# Nanobody designs against the ribosomal silencing factor RsfS

The target was RsfS from Actinomycetota, a bacterial protein that keeps the ribosomal subunits from joining.

Target sequence: MTEPQSLQQSTLERSTQPVREGGGVDDPHALALAIAKVADDLKAQDIVILSVADAVGYADYFVLATGNTDRQTKAVHDNVLKTIKDDERIIPKRVEGVTEATWILMDYLDVVLHVFTPDARDFYRLDRLYGDVPRESFGTPS

Starting nanobody (VHH): QVQLVETGGGLVQPGGSLRLSCTASGFFSLLNLITWYRQAPGKQRELVAVIDLIYGFTNYTDSVRGRFTISRDNTKNMVYLQMNSLKPEDTAVYYCNVNNSDSWGQGTQVTVSS

Backbone model:
Amino acid sequence: MTEPQSLQQSTLERSTQPVREGGGVDDPHALALAIAKVADDLKAQDIVILSVADAVGYADYFVLATGNTDRQTKAVHDNVLKTIKDDERIIPKRVEGVTEATWILMDYLDVVLHVFTPDARDFYRLDRLYGDVPRESFGTPS
Amino acid sequence: QVQLVETGGGLVQPGGSLRLSCTASGFFSLLNLITWYRQAPGKQRELVAVIDLIYGFTNYTDSVRGRFTISRDNTKNMVYLQMNSLKPEDTAVYYCNVNNSDSWGQGTQVTVSS
Repeated sequence: MTEPQSLQQSTLERSTQPVREGGGVDDPHALALAIAKVADDLKAQDIVILSVADAVGYADYFVLATGNTDRQTKAVHDNVLKTIKDDERIIPKRVEGVTEATWILMDYLDVVLHVFTPDARDFYRLDRLYGDVPRESFGTPS
Repeated sequence: QVQLVETGGGLVQPGGSLRLSCTASGFFSLLNLITWYRQAPGKQRELVAVIDLIYGFTNYTDSVRGRFTISRDNTKNMVYLQMNSLKPEDTAVYYCNVNNSDSWGQGTQVTVSS
């Protein structure tokens, strides 16, 4: 009784499914990669995925990214919001910092995106605060 | 959401000191970072200092490093900004903020002039 999983059927099912907040996704790492991919496509720099499940208990991953300007950080926010909603039918529970856009936080529960301008990245130093957690870089080094 | 109240501002001469207080109420979540910002008339709000309430990490913007100290009193749920060697350039409305929230208090005015 298993319907075949064709590309057309999968696309239709996702496009018609209700939107929900994150939490309990099947593959939090895949969600983190999807978010990081959007940031990379917008030329965000220093994209890092931190495995924080053992450190914080409320999320599995943080994704950190740097946009050179507040306009680029806001563009990352806008495109992550749209792409994750369209592809995964997930919206964030909470978004903070969009107005000034020097640090934008998008809380998808299982995954939290942090997008900084360079000065904010250096000021808040989340990379160092979670220096002991497993991490992976995403995209081209520069 | 967390509600923050800033107090302790005032008029002070160059070279003087003030201590600002940030009183927090409500729910803390996620990062528990408390940040002091300031905004002079006609300028954008700028970063001053940050403290992490769990790990104790602190940092400062370069223009205040060595003059300002951010600290906490866990027994009173308060964060302080001790401002020493004040300069006219430090004149601004000072705000505290938690986890980069889009919600802002009224702030506290600091005026440094002779």

The site on RsfS spanned strands carrying E96, W103 and L105, helical residues including F123, Y124 and L129, and loops carrying Y58 and G97. Numbering runs sequentially along each chain, not by an antibody scheme.

All structures and binding outcomes here are computational estimates, and none has been measured. Each design was built from the best one so far, the incumbent, and compared with it.

## D52M

D52M in CDR2 was predicted to bind far worse. The aspartate had rested against target L129. Methionine might seem a natural partner for leucine, but the design could not be placed reliably, so the cause remained unclear.

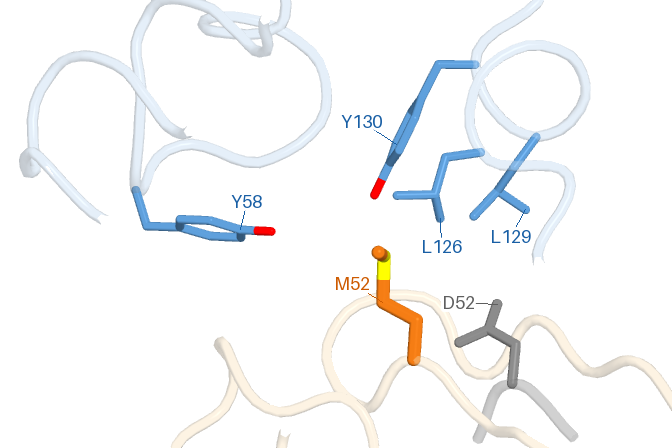
D52M beside target Y58, L126, L129 and Y130, with the old side chain gray, the new one orange and target residues blue. In every panel, a dashed line is a polar contact in that particular model; some don't hold up in repeat predictions, and the text doesn't count them.

## N100Y

N100Y in CDR3 underperformed in silico. Asparagine had lain against target W103 and hydrogen-bonded to its backbone. Tyrosine instead touched target E96 and L105, and binder T35 lost contact with target Y124. New contacts elsewhere apparently did not make up for these losses.

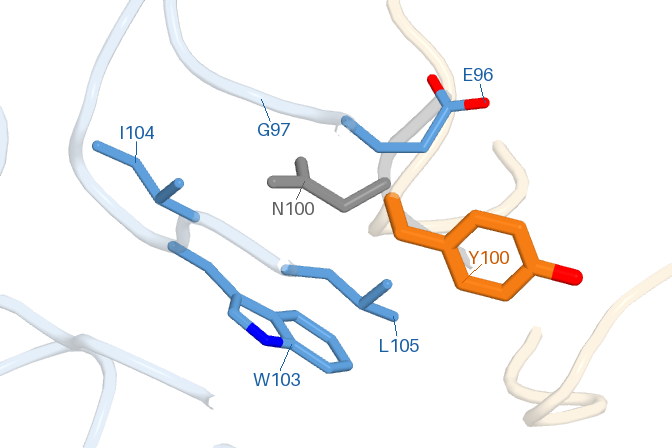
N100Y with target E96, W103 and L105.

## N100L

Leucine at the same position, N100L, was computed to be strongly unfavorable. No dependable binding mode emerged. Leucine is close to asparagine in size, but its side chain cannot hydrogen-bond, which may matter beside the backbone of target W103.

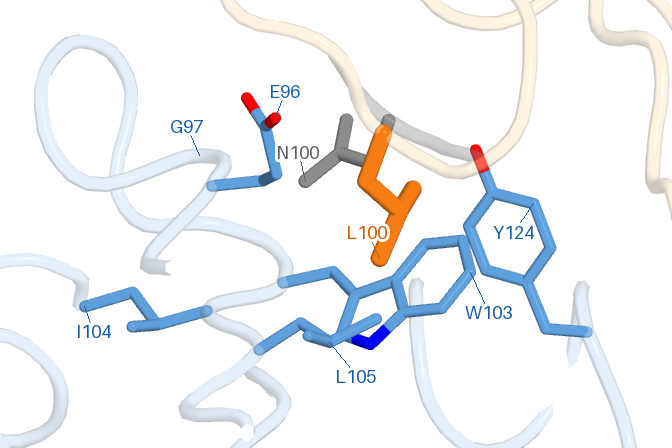
N100L laid onto the incumbent's pose, near target E96, G97 and W103.

## V50L

The CDR2 change V50L was predicted to bind worse. Like valine, leucine sat against the rings of target F123 and Y124, but binder T35 no longer reached Y124. The extra carbon may have crowded a patch that was already filled.

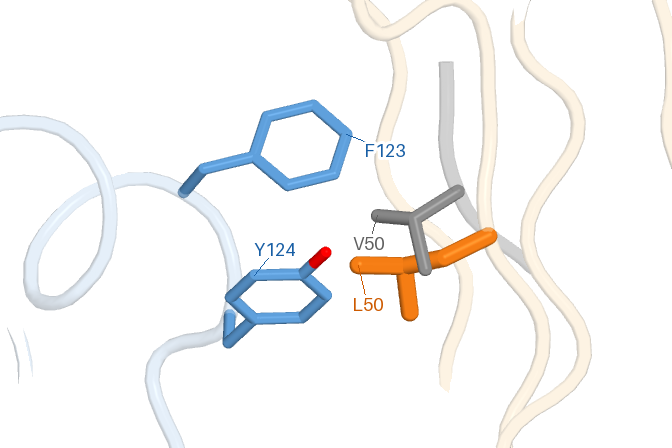
V50L against target F123 and Y124.

## V50I

V50I also underperformed in silico. Isoleucine kept both aromatic partners, yet binder T35 again parted from target Y124, and the salt bridge from binder R45 to target E100 disappeared. Keeping valine's branched shape apparently did not offset the added bulk.

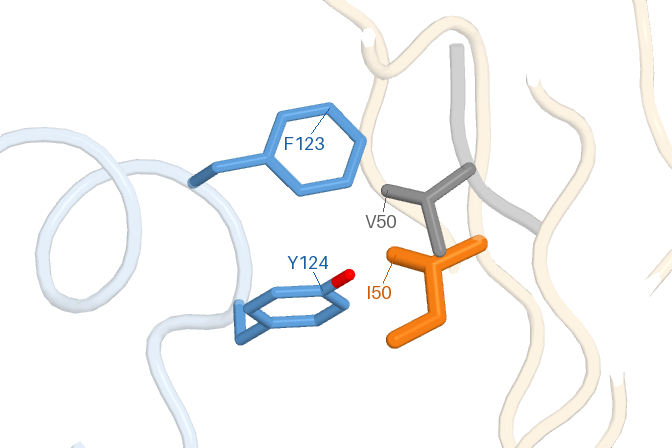
V50I beside target F123 and Y124.

## L31H

In CDR1, L31H was computed to be unfavorable. Leucine had touched target W103, whereas histidine lay against target Y58 and F62 and hydrogen-bonded to Y58. Binder L30 meanwhile lost its backbone bond to Y58 and its contact with target L105. The polar ring seemed to gain its bond at its neighbor's expense.

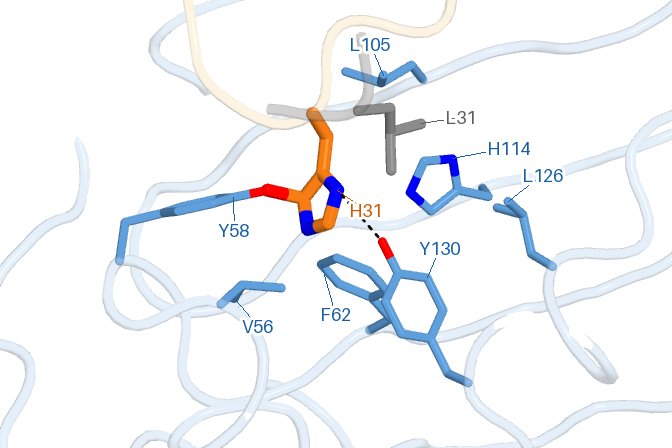
L31H among target Y58, F62, L105 and H114.

## F57G

With F57G in CDR2, the nanobody was predicted to bind worse. The ring had leaned on target R125 and R128, while glycine made no lasting contact. Binder D52 and Y55 also lost touch with target L129, suggesting that the ring helped position the loop.

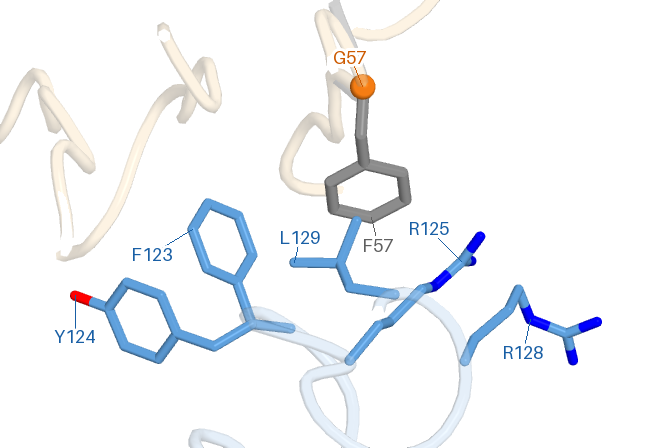
F57G near target R125, R128 and L129.

## S101T

S101T in CDR3 left predicted binding about the same. Serine had only grazed target E96. Threonine hydrogen-bonded to it without clear benefit, so the starting design remained the incumbent.

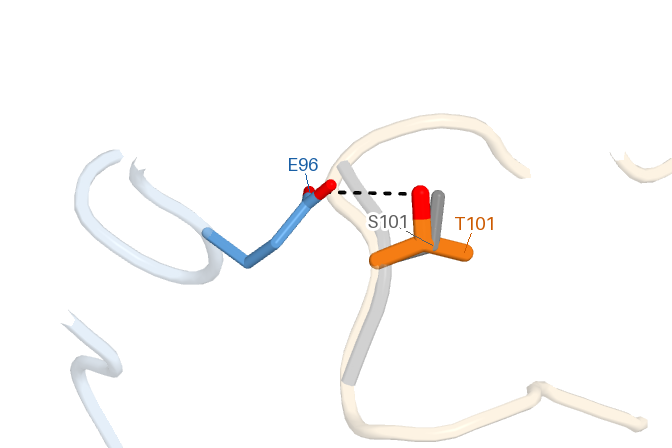
S101T next to target E96.

## N100G

N100G outperformed the incumbent in silico and was carried forward. Glycine gave up the hydrogen bond to the backbone of target W103 and only brushed E96, G97 and W103. However, binder T35 gained contact with target F123 and a hydrogen bond to Y124. Removing the side chain may have let the nanobody settle onto that aromatic pair.

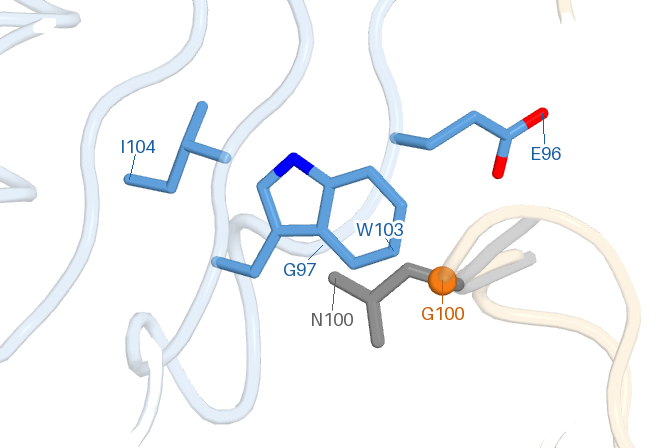
N100G with target E96, G97 and W103.

## D102L

The CDR3 change D102L was predicted to bind far worse. Aspartate had sat near the like-charged target E96, but it had also bonded to E96 through its own backbone and made a hydrogen bond to the backbone of target G97. The leucine design found no reliable position. The polar fit probably mattered more than the repulsion.

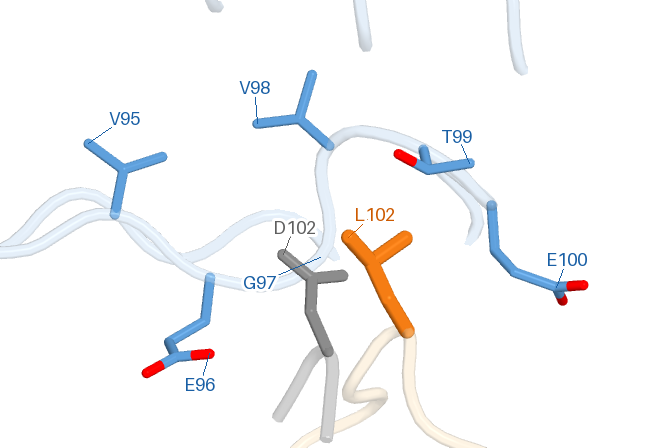
D102L alongside target E96, G97, T99 and E100.

## N59Y

N59Y in CDR2 underperformed by a wide margin in silico. Asparagine had hydrogen-bonded to the backbone of target F123, and with tyrosine the modelled complex became uncertain. A long aromatic side chain probably could not reproduce that short polar link.

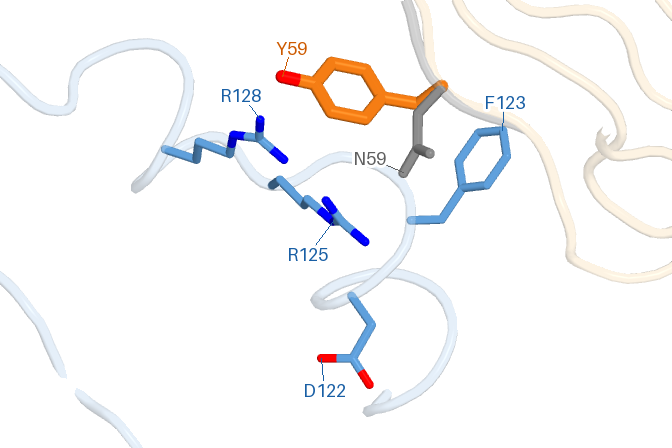
N59Y laid onto the incumbent's pose, near target D122, F123 and R125.

## L30I

L30I in CDR1 was computed to be favorable and joined N100G in the incumbent. Isoleucine kept leucine's contacts with target Y58, L105 and D107, while the hydrogen bond to Y58 passed from the backbone of binder residue 30 to that of L31. Branching nearer the backbone may have nudged the loop into a better fit.

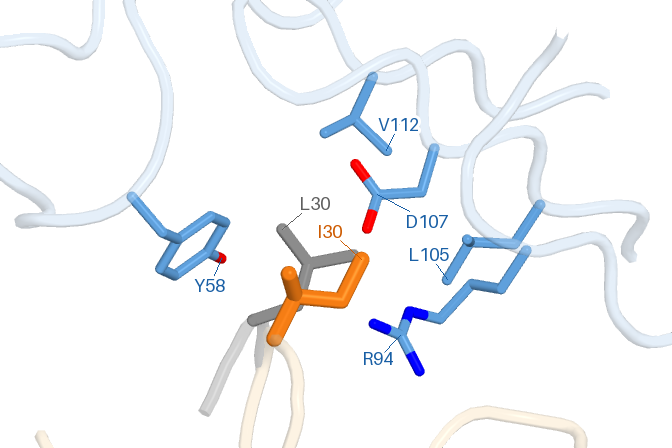
L30I against target Y58, L105 and D107.

## L31F

Next door, L31F was predicted to bind far worse. Leucine had by now nestled among target F62, W103 and H114, with its backbone bonded to Y58. Phenylalanine gave no trustworthy complex, perhaps because a rigid ring could not fit among those three rings.

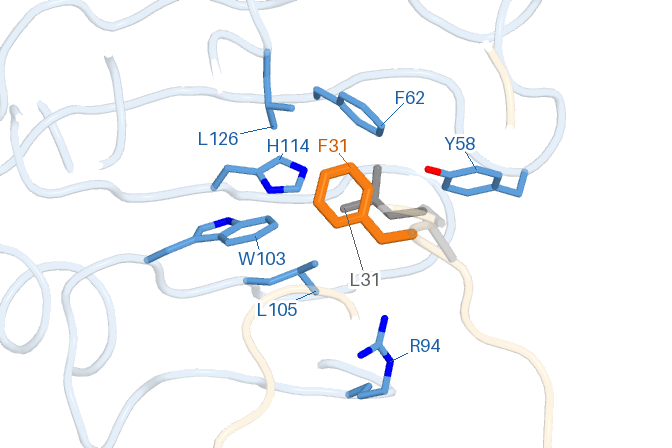
L31F among target Y58, F62, W103 and H114.

## F57Y and G100S

Together, F57Y and G100S were predicted to bind better, and both entered the incumbent. Tyrosine kept phenylalanine's contact with target L129 and added R125. Serine lay against target W103 and used its backbone to hydrogen-bond with target E96 and the backbone of G97. Binder D102 lost both its bond to E96 and its close approach to that like charge. Neither change was tested alone, so the credit could not be divided.

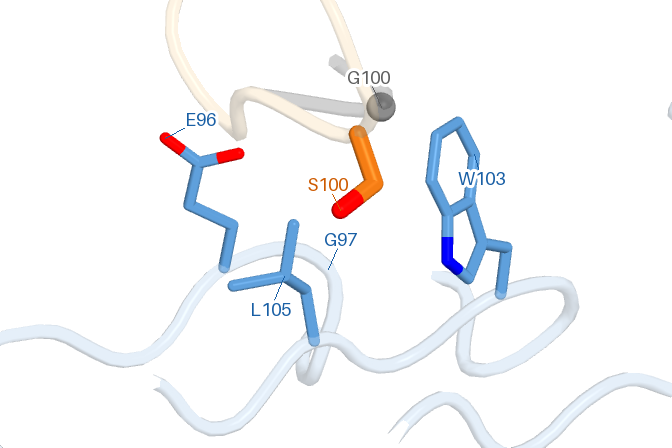
G100S with target E96, G97 and W103.

## V50I revisited

On the updated incumbent, V50I was computed to be strongly unfavorable. Isoleucine still touched target F123 and Y124, but binder T35 lost its contact with the first and its hydrogen bond to the second. Crowding again seemed likely, and separating binder R65 from the like-charged target R125 did not compensate.

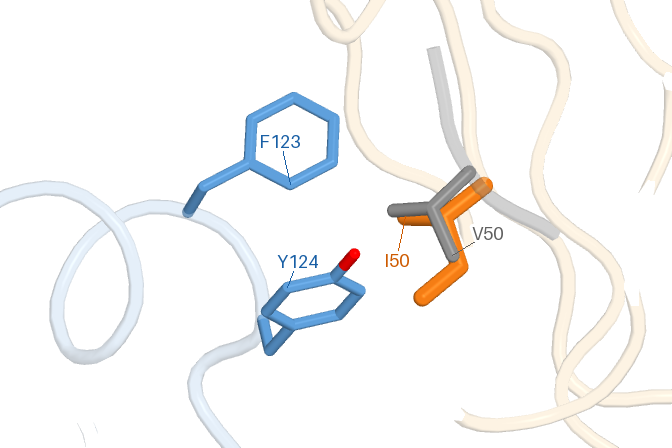
V50I with target F123 and Y124.

## S100P

S100P greatly underperformed in silico. Proline touched target E96, W103 and L105 but lost serine's backbone bonds to E96 and G97, consistent with its rigid ring and missing amide hydrogen. Binder N99 gained contacts with target W103 and Y124, while binder L31 lost its bond to target Y58 and binder T35 left target F123.

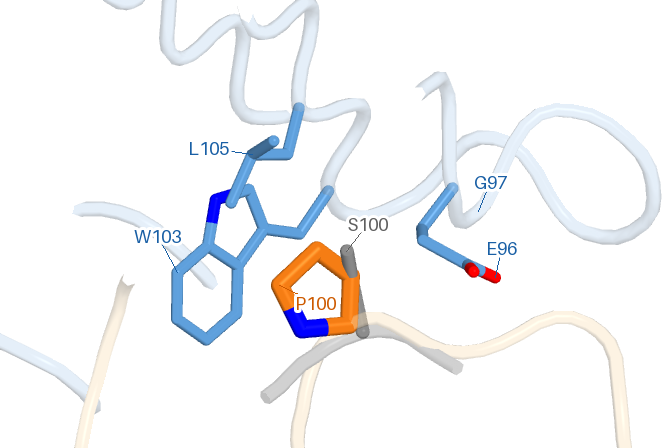
S100P near target E96, G97, W103 and L105.

## L33R

The design carrying L33R in CDR1 was predicted to bind far worse. Leucine had rested on target W103, and the arginine design had no convincing placement. A long, charged side chain probably suited this largely hydrophobic patch poorly.

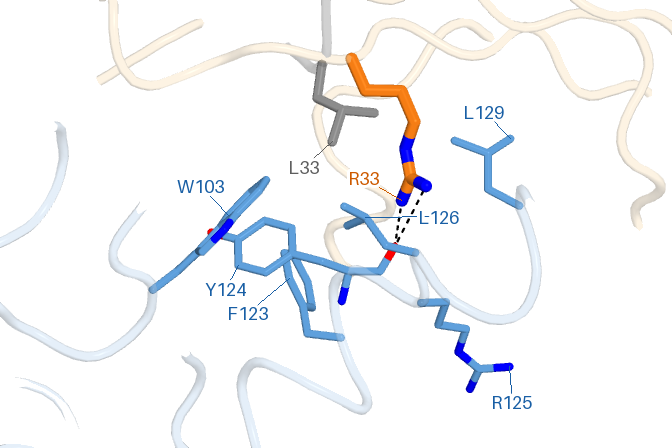
L33R among target W103, F123, Y124 and L126.

## N99A and S100N

The CDR3 pair N99A and S100N was computed to be strongly unfavorable. At binder position 99, asparagine had only skimmed the target, and alanine touched target W103. Asparagine at binder position 100 traded serine's bonds to target E96 and G97 for one to the backbone of W103. Binder T35 lost its hold on target F123 and Y124, reversing the gain seen with N100G, though neither change could be blamed alone.

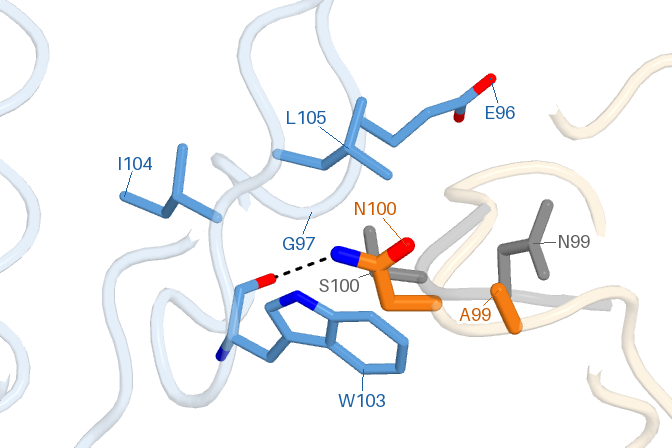
N99A and S100N beside target E96, G97, W103 and L105.

## The best design

The best design came from the F57Y and G100S step. It differed from the start by L30I, F57Y and N100S and was predicted to bind far better, with a confidently modelled interface.

Final sequence: QVQLVETGGGLVQPGGSLRLSCTASGFFSILNLITWYRQAPGKQRELVAVIDLIYGYTNYTDSVRGRFTISRDNTKNMVYLQMNSLKPEDTAVYYCNVNSSDSWGQGTQVTVSS

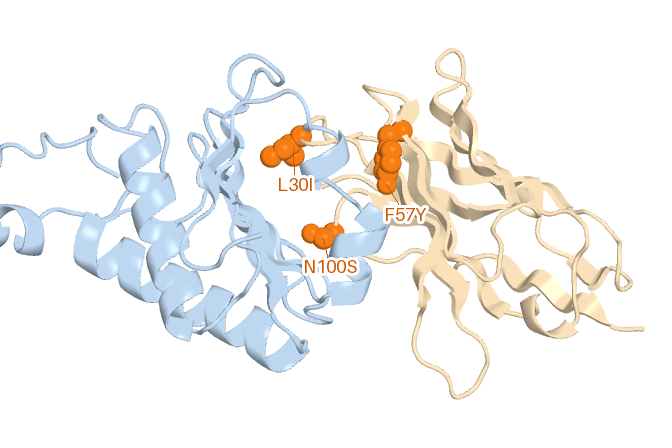
The final complex, with the target pale blue, the binder pale orange and the side chains changed from the start as orange spheres.

## What RsfS wants from a binder

The predictions favored medium-sized aliphatic side chains in CDR1: I30 against target Y58, L31 among target F62, W103 and H114, and L33 on W103. Target F123 and Y124 were covered by binder T35, L47 and V50, with binder T35 and Y37 hydrogen-bonding to Y124. Loss of T35's contacts recurred among the designs that underperformed.

Around this core, the predictions favored keeping binder D52 by target L129, an aromatic ring at binder position 57, and binder N59 and D102 for bonds to the target backbone. Binder Y55 rested on target L129 and Y130, and binder R45 formed a salt bridge with target E100. Binder position 100 did best when small, as glycine or, alongside Y57, serine.

The changes to avoid, by these predictions, were larger residues or proline at binder position 100, extra bulk at 50, rings at 31, arginine at 33, removal of the ring at 57, and bulkier, less polar replacements at 52, 59 and 102.